# Substitutions at the interface of an antibody Fv and an XRE family regulator

The starting design was an antibody Fv set against a helix–loop–helix surface of an XRE family transcriptional regulator from Bacillota. All structures and outcomes described here were predicted by a model, and none was measured.

Target sequence: MLGTRIAALRREAGLSQAELAQRLQVSPSALGMYEQERREPSMQTLVKLSRELGVTTDYLLTGTPAEKERAELEEMLLGRIRAADQRLEQRRERPFSREELAVLFAAMLMEE

Starting design: VH: QVQLKQSGAELVRPGASVKLSCKASGYTSTNLIINWLKKRPGQGLEWIARINVDSGILYYNENFKDKATLTAEKSSSNVYMQLSSLTSEDSAVYFCARTDFVSGPHETTILDVWGTGTTVTVSS VL: DIVMTQSQKFMSTSGGDRVSITCKTSQNVSNYVAWFQQKPGQSPKLLIYSASTRFTGVSDRFTGSGSGTEFIFTISYAQSEDLADYFCHQNSQLPLTFGAGTKLELK

Here is the predicted structure of the unmutated complex.
């Protein structure tokens, strides 16, 4: 559930409701309502939540760890690019951005 | 009952680095969240950074992000802070302290358990 | 950053009197203020959080009040074991910030 995921991620970050609310530019009361599922955050607030808590909006809404799926896709794409260009040997420690994935996907499409 | 044990006093030369440790014992919760703070005479405590030992999630005070680096050993519940490029301004007592959550109208945090502090003296 | 100002660097007591320490903030922090006691050579001890809530095991001689930008910490009957440094702290936002402290001394 969205509210419990928000609260769990906030606690994992070590943030009080006031500290996270300040970063979201909402009141602590509003954040409390989001976490208790008494009010749904706006789409703008969901985007801020994903940025502040380091997860995708899909994870917030569904609970499916899109980062795991992205990491698996990143490994597959990077493997194909390494086969085409042996100079790319970097180990990736964090999820790729949308821009980085677009570049990797474009490179994969050019491989034949 | 959680206790935080800090490493002993350090006397270091300008330009060197030092690595301070904070070991938690008696910890049973799923998230151990440790802060580092600096105290110089006549000044208030300065918050340096916070780390969740279990997840590795970090927050730095912008004023310290080029000075301090936090790391953790999850298996031993050790947190480390490395201070680089030391100057006389870095001579201080450094504390570690646990963040814990408390209920109320809004869930907030407290700094309820503190280490005993580590004195760092940067010589001339 | 939110500045926490304790205008009194020192306070004196004869024992048994009421002592009040003021903390002012540069921004509204609602009730997100804590008070700490620190004795020489010791680590800080949490006394009050959320402006007025006593931490577990803290004597009811210690009280806190205020909201917004002005906060008051009070010792109702000062005793010799209360001779210490007292400082305020805000956790409304990161970075966490602290007052410079007020030292309670014997007259």
């Amino acid at each position: 559930m969205l509210g419990t995921r928000i609260a769990a991620l906030r606690r994992e970050a070590g943030l009080s409701q006031a500290e996270l609310a300040q970063r979201l530019q909402v009141s602590p009361s509003a954040l409390g309502m989001y976490e208790q599922e008494r009010r749904e955050p706006s789409m703008q607030t969901l985007v801020k939540l994903s940025r502040e808590l380091g997860v995708t909006t899909d994870y917030l809404l569904t609970g499916t760890p899109a980062e795991k799926e992205r990491a698996e896709l990143e490994e597959m794409l990077l493997g194909r690019i390494r086969a085409a260009d042996q100079r790319l040997e970097q180990r990736r420690e964090r999820p790729f951005s949308r821009e980085e994935l677009a570049v990797l996907f474009a490179a994969m499409l050019m491989e034949e | 009952q959680v206790q935080l044990k800090q490493s002993g006093a350090e006397l270091v030369r300008p330009g060197a680095s030092v690595k301070l440790s904070c070991k938690a014992s008696g910890y049973t919760s799923t998230n151990l969240i440790i802060n580092w703070l600096k105290k110089r005479p006549g000044q208030g405590l300065e918050w340096i950074a916070r780390i969740n030992v279990d997840s590795g999630i970090l927050y730095y005070n912008e004023n310290f992000k080029d000075k301090a680096t936090l790391t953790a050993e999850k298996s031993s519940s050790n947190v480390y802070m490395q201070l680089s490029s030391l100057t006389s301004e870095d001579s201080a007592v450094y504390f570690c302290a646990r963040t814990d959550f408390v209920s109320g109208p809004h869930e907030t945090t407290i700094l309820d358990v503190w280490g005993t502090g580590t004195t760092v003296t940067v010589s001339s | 950053d939110i500045v926490m100002t304790q205008s009194q660097k020192f306070m004196s007591t004869s024992g048994g009197d009421r002592v009040s320490i003021t903390c002012k903030t540069s921004q509204n922090v609602s009730n997100y203020v804590a008070w700490f006691q620190q004795k020489p050579g010791q680590s800080p001890k949490l006394l009050i959080y959320s402006a007025s809530t006593r931490f577990t095991g803290v004597s009811d001689r210690f009280t806190g009040s205020g909201s917004g930008t002005e906060f008051i910490f009070t010792i109702s009957y000062a005793q010799s074991e209360d001779l210490a440094d007292y400082f305020c702290h805000q956790n409304s936002q990161l970075p966490l910030t602290f007052g410079a402290g007020t030292k309670l001394e014997l007259k």

Residues are numbered sequentially along each chain, not by an antibody convention. Heavy-chain CDR-H2 lay along target E12, A13 and the G14–S16 loop, while CDR-H3 reached target R10, R11, Q17, P28 and S29. The light chain met target A18, E19 and Q22. Each design was built on and compared with the incumbent, the best design up to that point.

## The surface around target E12 and G14

With heavy-chain R50L, the binder was expected to bind much less tightly. The arginine had packed against target G14, hydrogen-bonded to its backbone and formed a salt bridge with target E19. Leucine can make neither polar interaction, which may explain why the model could not place the variant reliably.

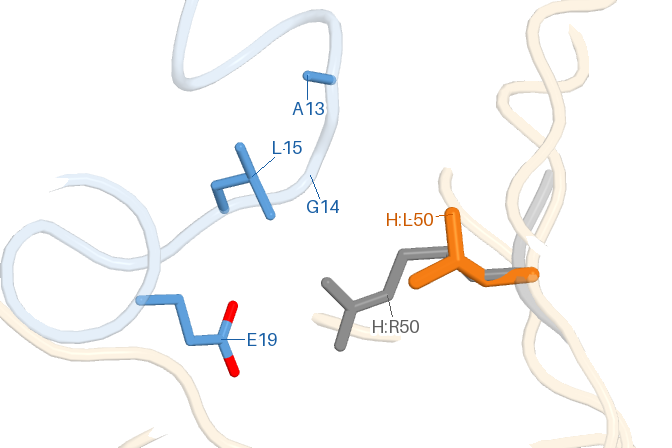
Heavy-chain R50L, superposed on the incumbent's pose near target G14 and E19, with the old side chain gray, the new one orange and target residues blue. The close-ups each come from a single predicted structure, whose polar contacts are dashed; the discussion ignores those that don't recur across predictions.

Following heavy-chain T99L, the complex showed improved predicted binding. Threonine in this CDR-H3 position had only grazed target G14, whereas leucine packed against it. Glycine leaves its backbone exposed, and the longer nonpolar side chain probably covered it better. Although heavy-chain E107 lost its packing against target R10, this design became the incumbent.

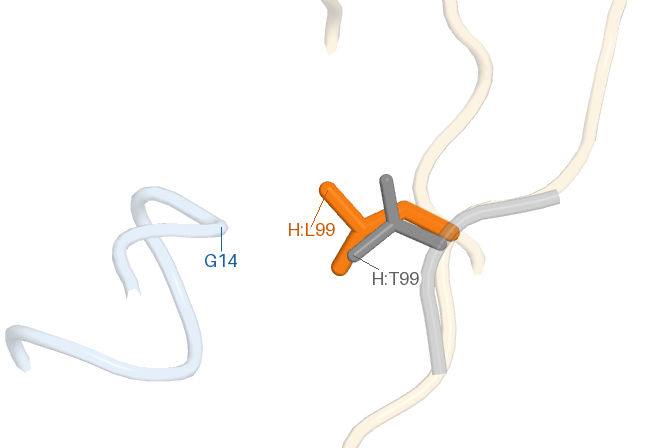
Heavy-chain T99L beside target G14.

The predicted verdict on heavy-chain N52W was sharply worsened binding. Asparagine had rested on target E12 and hydrogen-bonded to its backbone. The variant had no dependable pose, plausibly because the bulky indole could neither fit the space nor reproduce that bond.

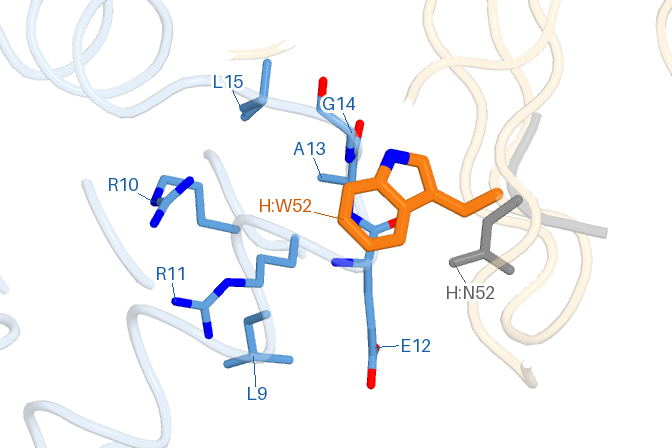
Heavy-chain N52W, superposed on the incumbent's pose near target R11, E12 and A13.

## CDR-H3 and the surface around target L15

For this binder, the combination of heavy-chain N31H, F101Q, E107D and T108H was predicted to hinder binding severely. Heavy-chain Q101 kept the phenylalanine's contact with target R11 but lost those with G14 and L15. Heavy-chain D107 retained salt bridges to target R10 and R11 but lost the glutamate's packing and hydrogen bonds with Q17. Histidine at position 31 still touched target E12, while that at 108 gave up a faint contact with target S16. The losses at 101 and 107 were plausible causes, but no substitution was isolated.

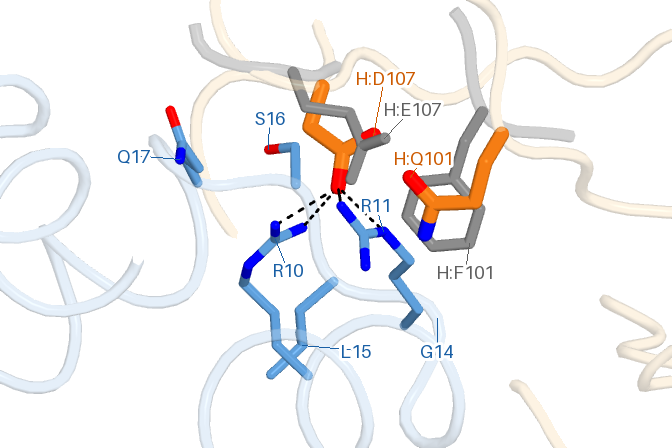
Heavy-chain E107D and F101Q among target R10, R11, G14, L15 and Q17.

With light-chain L94M, the binder was expected to bind about as tightly as the incumbent. Leucine in this CDR-L3 position had packed against target L15 and E19. Methionine kept L15 and traded E19 for R23, which heavy-chain Y59 ceased to touch. The exchanges apparently balanced, and the substitution was not retained.

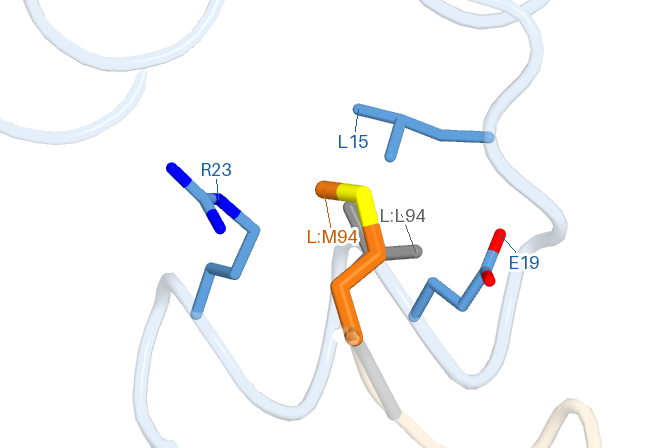
Light-chain L94M near target L15, E19 and R23, with the earlier binder superposed on the new pose.

Following heavy-chain Y59L, the modelled complex showed improved binding, and this design became the incumbent. Tyrosine had packed against target A13, L15 and R23 and hydrogen-bonded to the backbone of target E52. Leucine kept only L15, and heavy-chain N31, I33 and F101 each lost a contact too. A smaller aliphatic group may have suited target L15, but the contacts did not account for the gain.

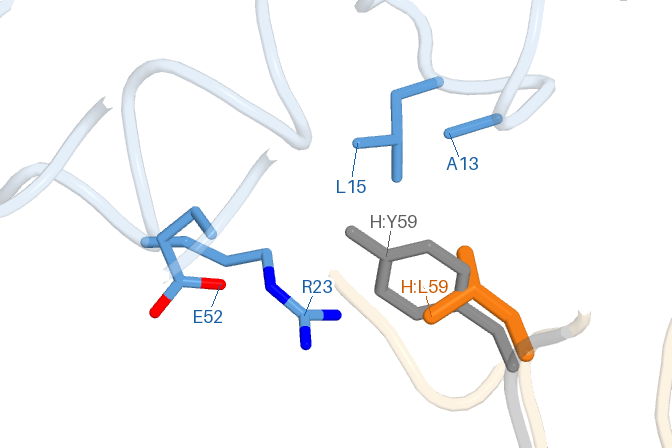
Heavy-chain Y59L with target A13, L15, R23 and E52.

The computed verdict on heavy-chain R50I was greatly worsened binding. As with leucine, no reliable pose emerged. In this incumbent the arginine lacked the salt bridge to target E19 but still packed and hydrogen-bonded at G14. Both aliphatic replacements therefore suggested a need for a long side chain able to donate a hydrogen bond to the target backbone.

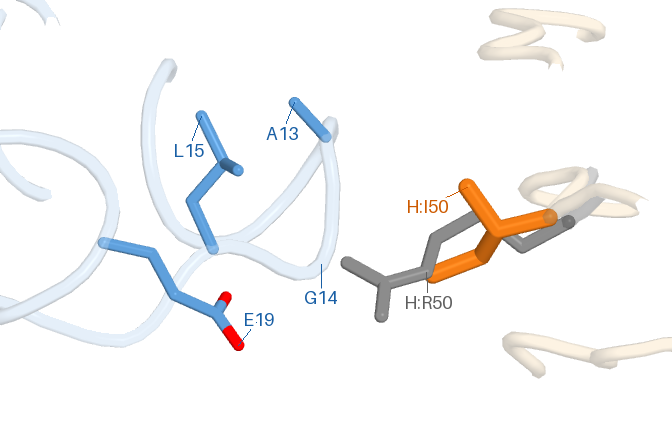
Heavy-chain R50I, superposed on the incumbent's pose near target A13, G14 and E19.

Heavy-chain I57V together with light-chain Y32W, F55Y and L94T was predicted to help binding, and all four were carried forward. Light-chain T94 gave up target L15, kept E19 and added a hydrogen bond to R23, a suitable partner for a hydroxyl group. Heavy-chain V57 preserved packing against target E12 and A13, and light-chain W32 against A18. Light-chain position 55 had no consistent target contact before or after. Elsewhere, light-chain N91 gained a backbone hydrogen bond to target S16, and heavy-chain H106 lost contact with target Q17. The new hydrogen bonds may have contributed, but no single substitution could be credited.

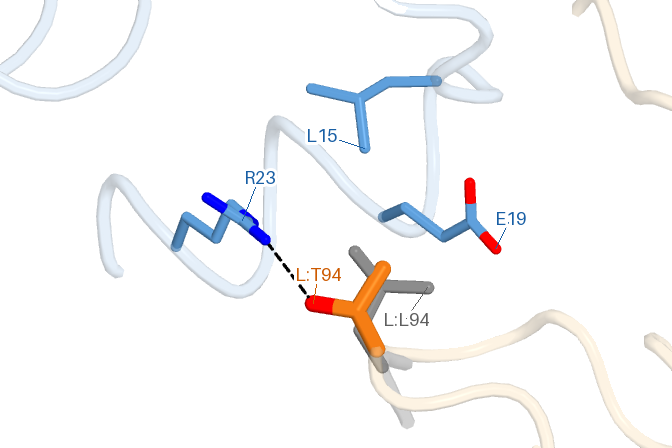
Light-chain L94T with target L15, E19 and R23.

With heavy-chain L59N, the binder was expected to bind far less tightly. Leucine by then lay only lightly against target A13, L15 and R23, and asparagine kept just the faint R23 contact. The bond from light-chain N91 to target S16 also disappeared. Taken with the tyrosine result, this suggested that the patch preferred a moderately sized hydrophobic group to a polar amide.

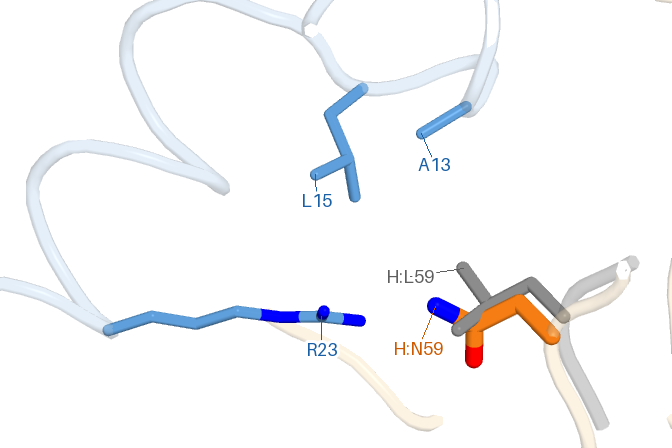
Heavy-chain L59N near target A13, L15 and R23.

## The interface rim and the site at target R10, R11 and Q17

Following heavy-chain I33V, S55E and T108W with light-chain N91L, predicted binding was badly impaired. The model found no trustworthy pose. Heavy-chain I33 had skimmed target R11, E12 and G14, S55 had packed against target E12, and T108 had brushed target S16, to which light-chain N91 was hydrogen-bonded. Charge repulsion between the new glutamate and target E12, or crowding by tryptophan near target S16, were possible causes that could not be separated from the other changes.

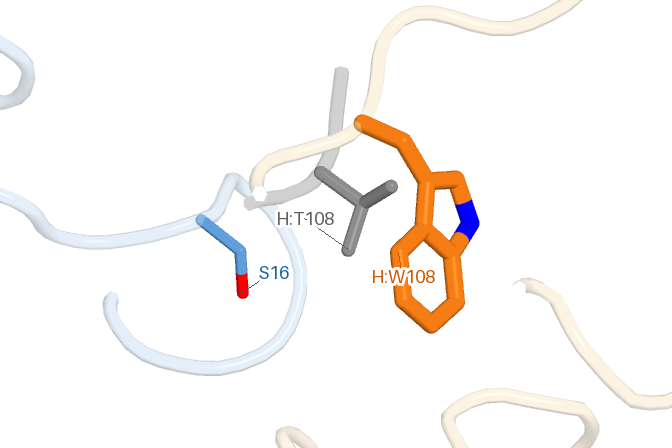
Heavy-chain T108W, superposed on the incumbent's pose near target S16.

The predicted verdict on light-chain L96I was essentially steady binding. Both isomers made only marginal contact with target E19, so their different branching probably mattered little. The incumbent was kept.

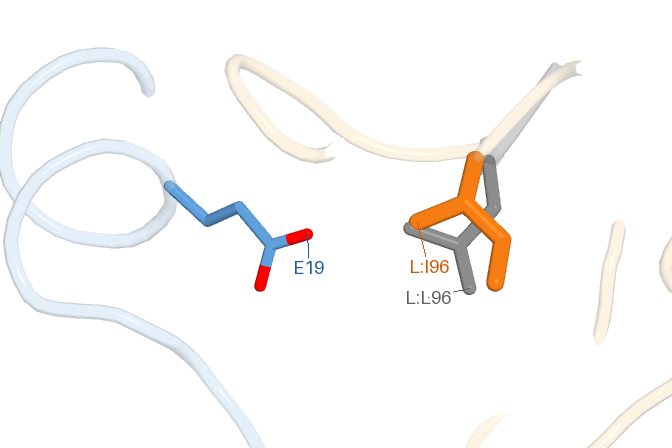
Light-chain L96I near target E19.

For this binder, combining heavy-chain N31D, D54E, V57R and E107D was predicted to hinder binding strongly. The Fv adopted a different pose. Heavy-chain R57 left the valine's site on target E12 and A13 for Q36 and a salt bridge with E37. Heavy-chain D107 left target R10, R11 and Q17 for V26, S27 and Y34. Position 31 exchanged a slight contact with target E12 for a backbone hydrogen bond to R39, and position 54 remained out of contact. The new polar contacts evidently did not make up for the original site, although the responsible substitution was not identified.

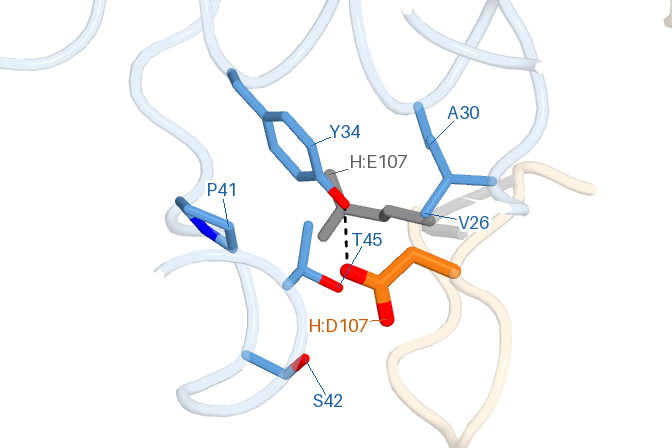
Heavy-chain E107D near target V26 and Y34, with the earlier binder superposed on the new pose.

With heavy-chain S55G, the binder was expected to bind roughly as tightly as before. Removing the serine side chain abolished its packing against target E12, implying that this contact contributed little. The substitution was not adopted.

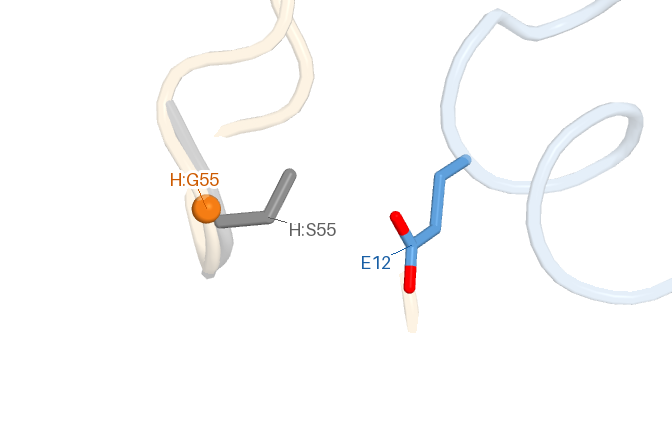
Heavy-chain S55G beside target E12.

Following heavy-chain E107W, the complex showed greatly impaired predicted binding. Glutamate had formed salt bridges with target R10 and R11, packed against R11 and Q17, and made backbone hydrogen bonds with Q17. The variant could not be placed with confidence, probably because a large neutral ring suited neither the charge nor the shape of this site. Aspartate had kept the charge but appeared only in much poorer combinations, so the importance of side-chain length remained uncertain.

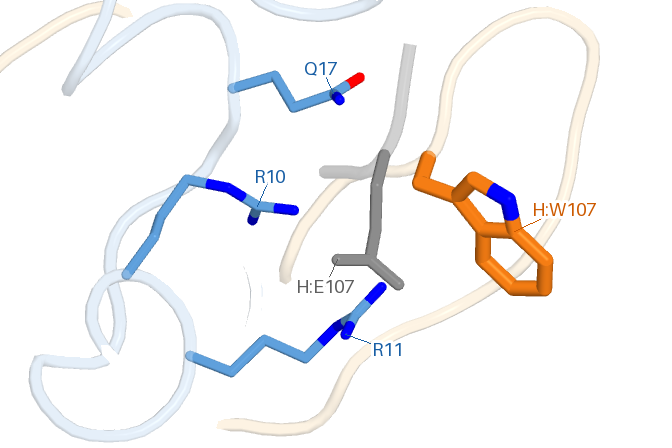
Heavy-chain E107W, superposed on the incumbent's pose near target R10, R11 and Q17.

The computed verdict on light-chain S92A was little change in binding. Serine and alanine both grazed target A18, E19 and Q22, suggesting that the hydroxyl was dispensable. Neighboring light-chain Q93 gained a hydrogen bond to target Q22 without evident benefit, and the incumbent stood.

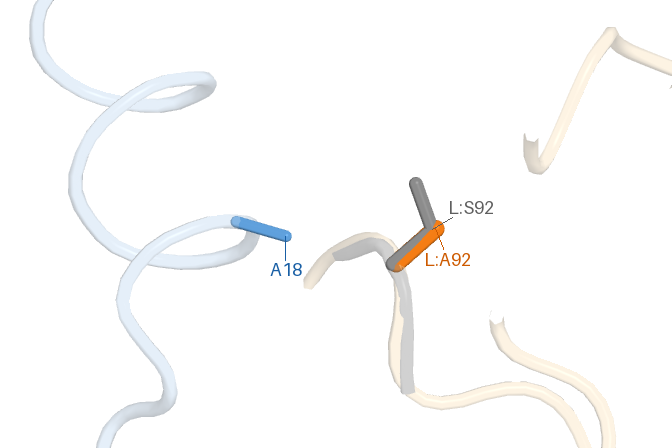
Light-chain S92A near target A18.

## The resulting interface

The best design carried heavy-chain I57V, Y59L and T99L and light-chain Y32W, F55Y and L94T. It was predicted to bind far better than the starting design, with a confidently modelled interface.

Final design: VH: QVQLKQSGAELVRPGASVKLSCKASGYTSTNLIINWLKKRPGQGLEWIARINVDSGVLLYNENFKDKATLTAEKSSSNVYMQLSSLTSEDSAVYFCARLDFVSGPHETTILDVWGTGTTVTVSS VL: DIVMTQSQKFMSTSGGDRVSITCKTSQNVSNWVAWFQQKPGQSPKLLIYSASTRYTGVSDRFTGSGSGTEFIFTISYAQSEDLADYFCHQNSQTPLTFGAGTKLELK

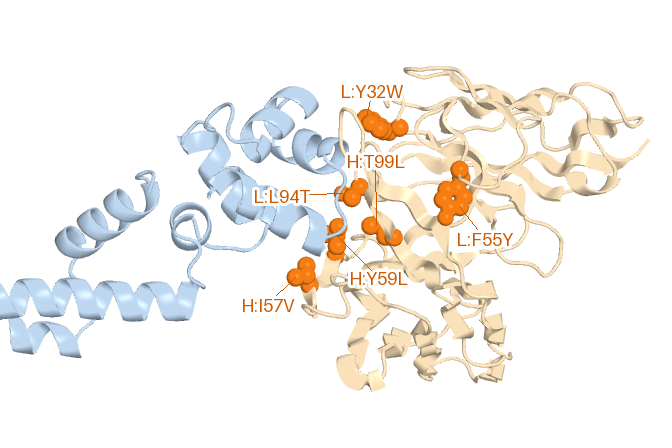
The whole final complex, with the target pale blue, the binder pale orange and side chains that differ from the start shown as orange spheres.

The predictions favored three polar anchors on the heavy chain: a long, basic R50 and a compact N52 hydrogen-bonded to the target's E12–G14 backbone, and an acidic E107 engaging target R10, R11 and Q17. Around these, they favored leucine at heavy-chain 99 over target G14 and at heavy-chain 59 near target L15. Heavy-chain F101 on target R11 and G14, light-chain W32 on A18 and light-chain T94 at R23 were part of the favored interface, though their individual contributions were unresolved.

Conservative changes at light-chain 92 and 96, and glycine at heavy-chain 55, were tolerated without predicted gain. The predictions argued against aliphatic replacements for heavy-chain R50, tryptophan at heavy-chain 52 or 107, and a polar amide at heavy-chain 59.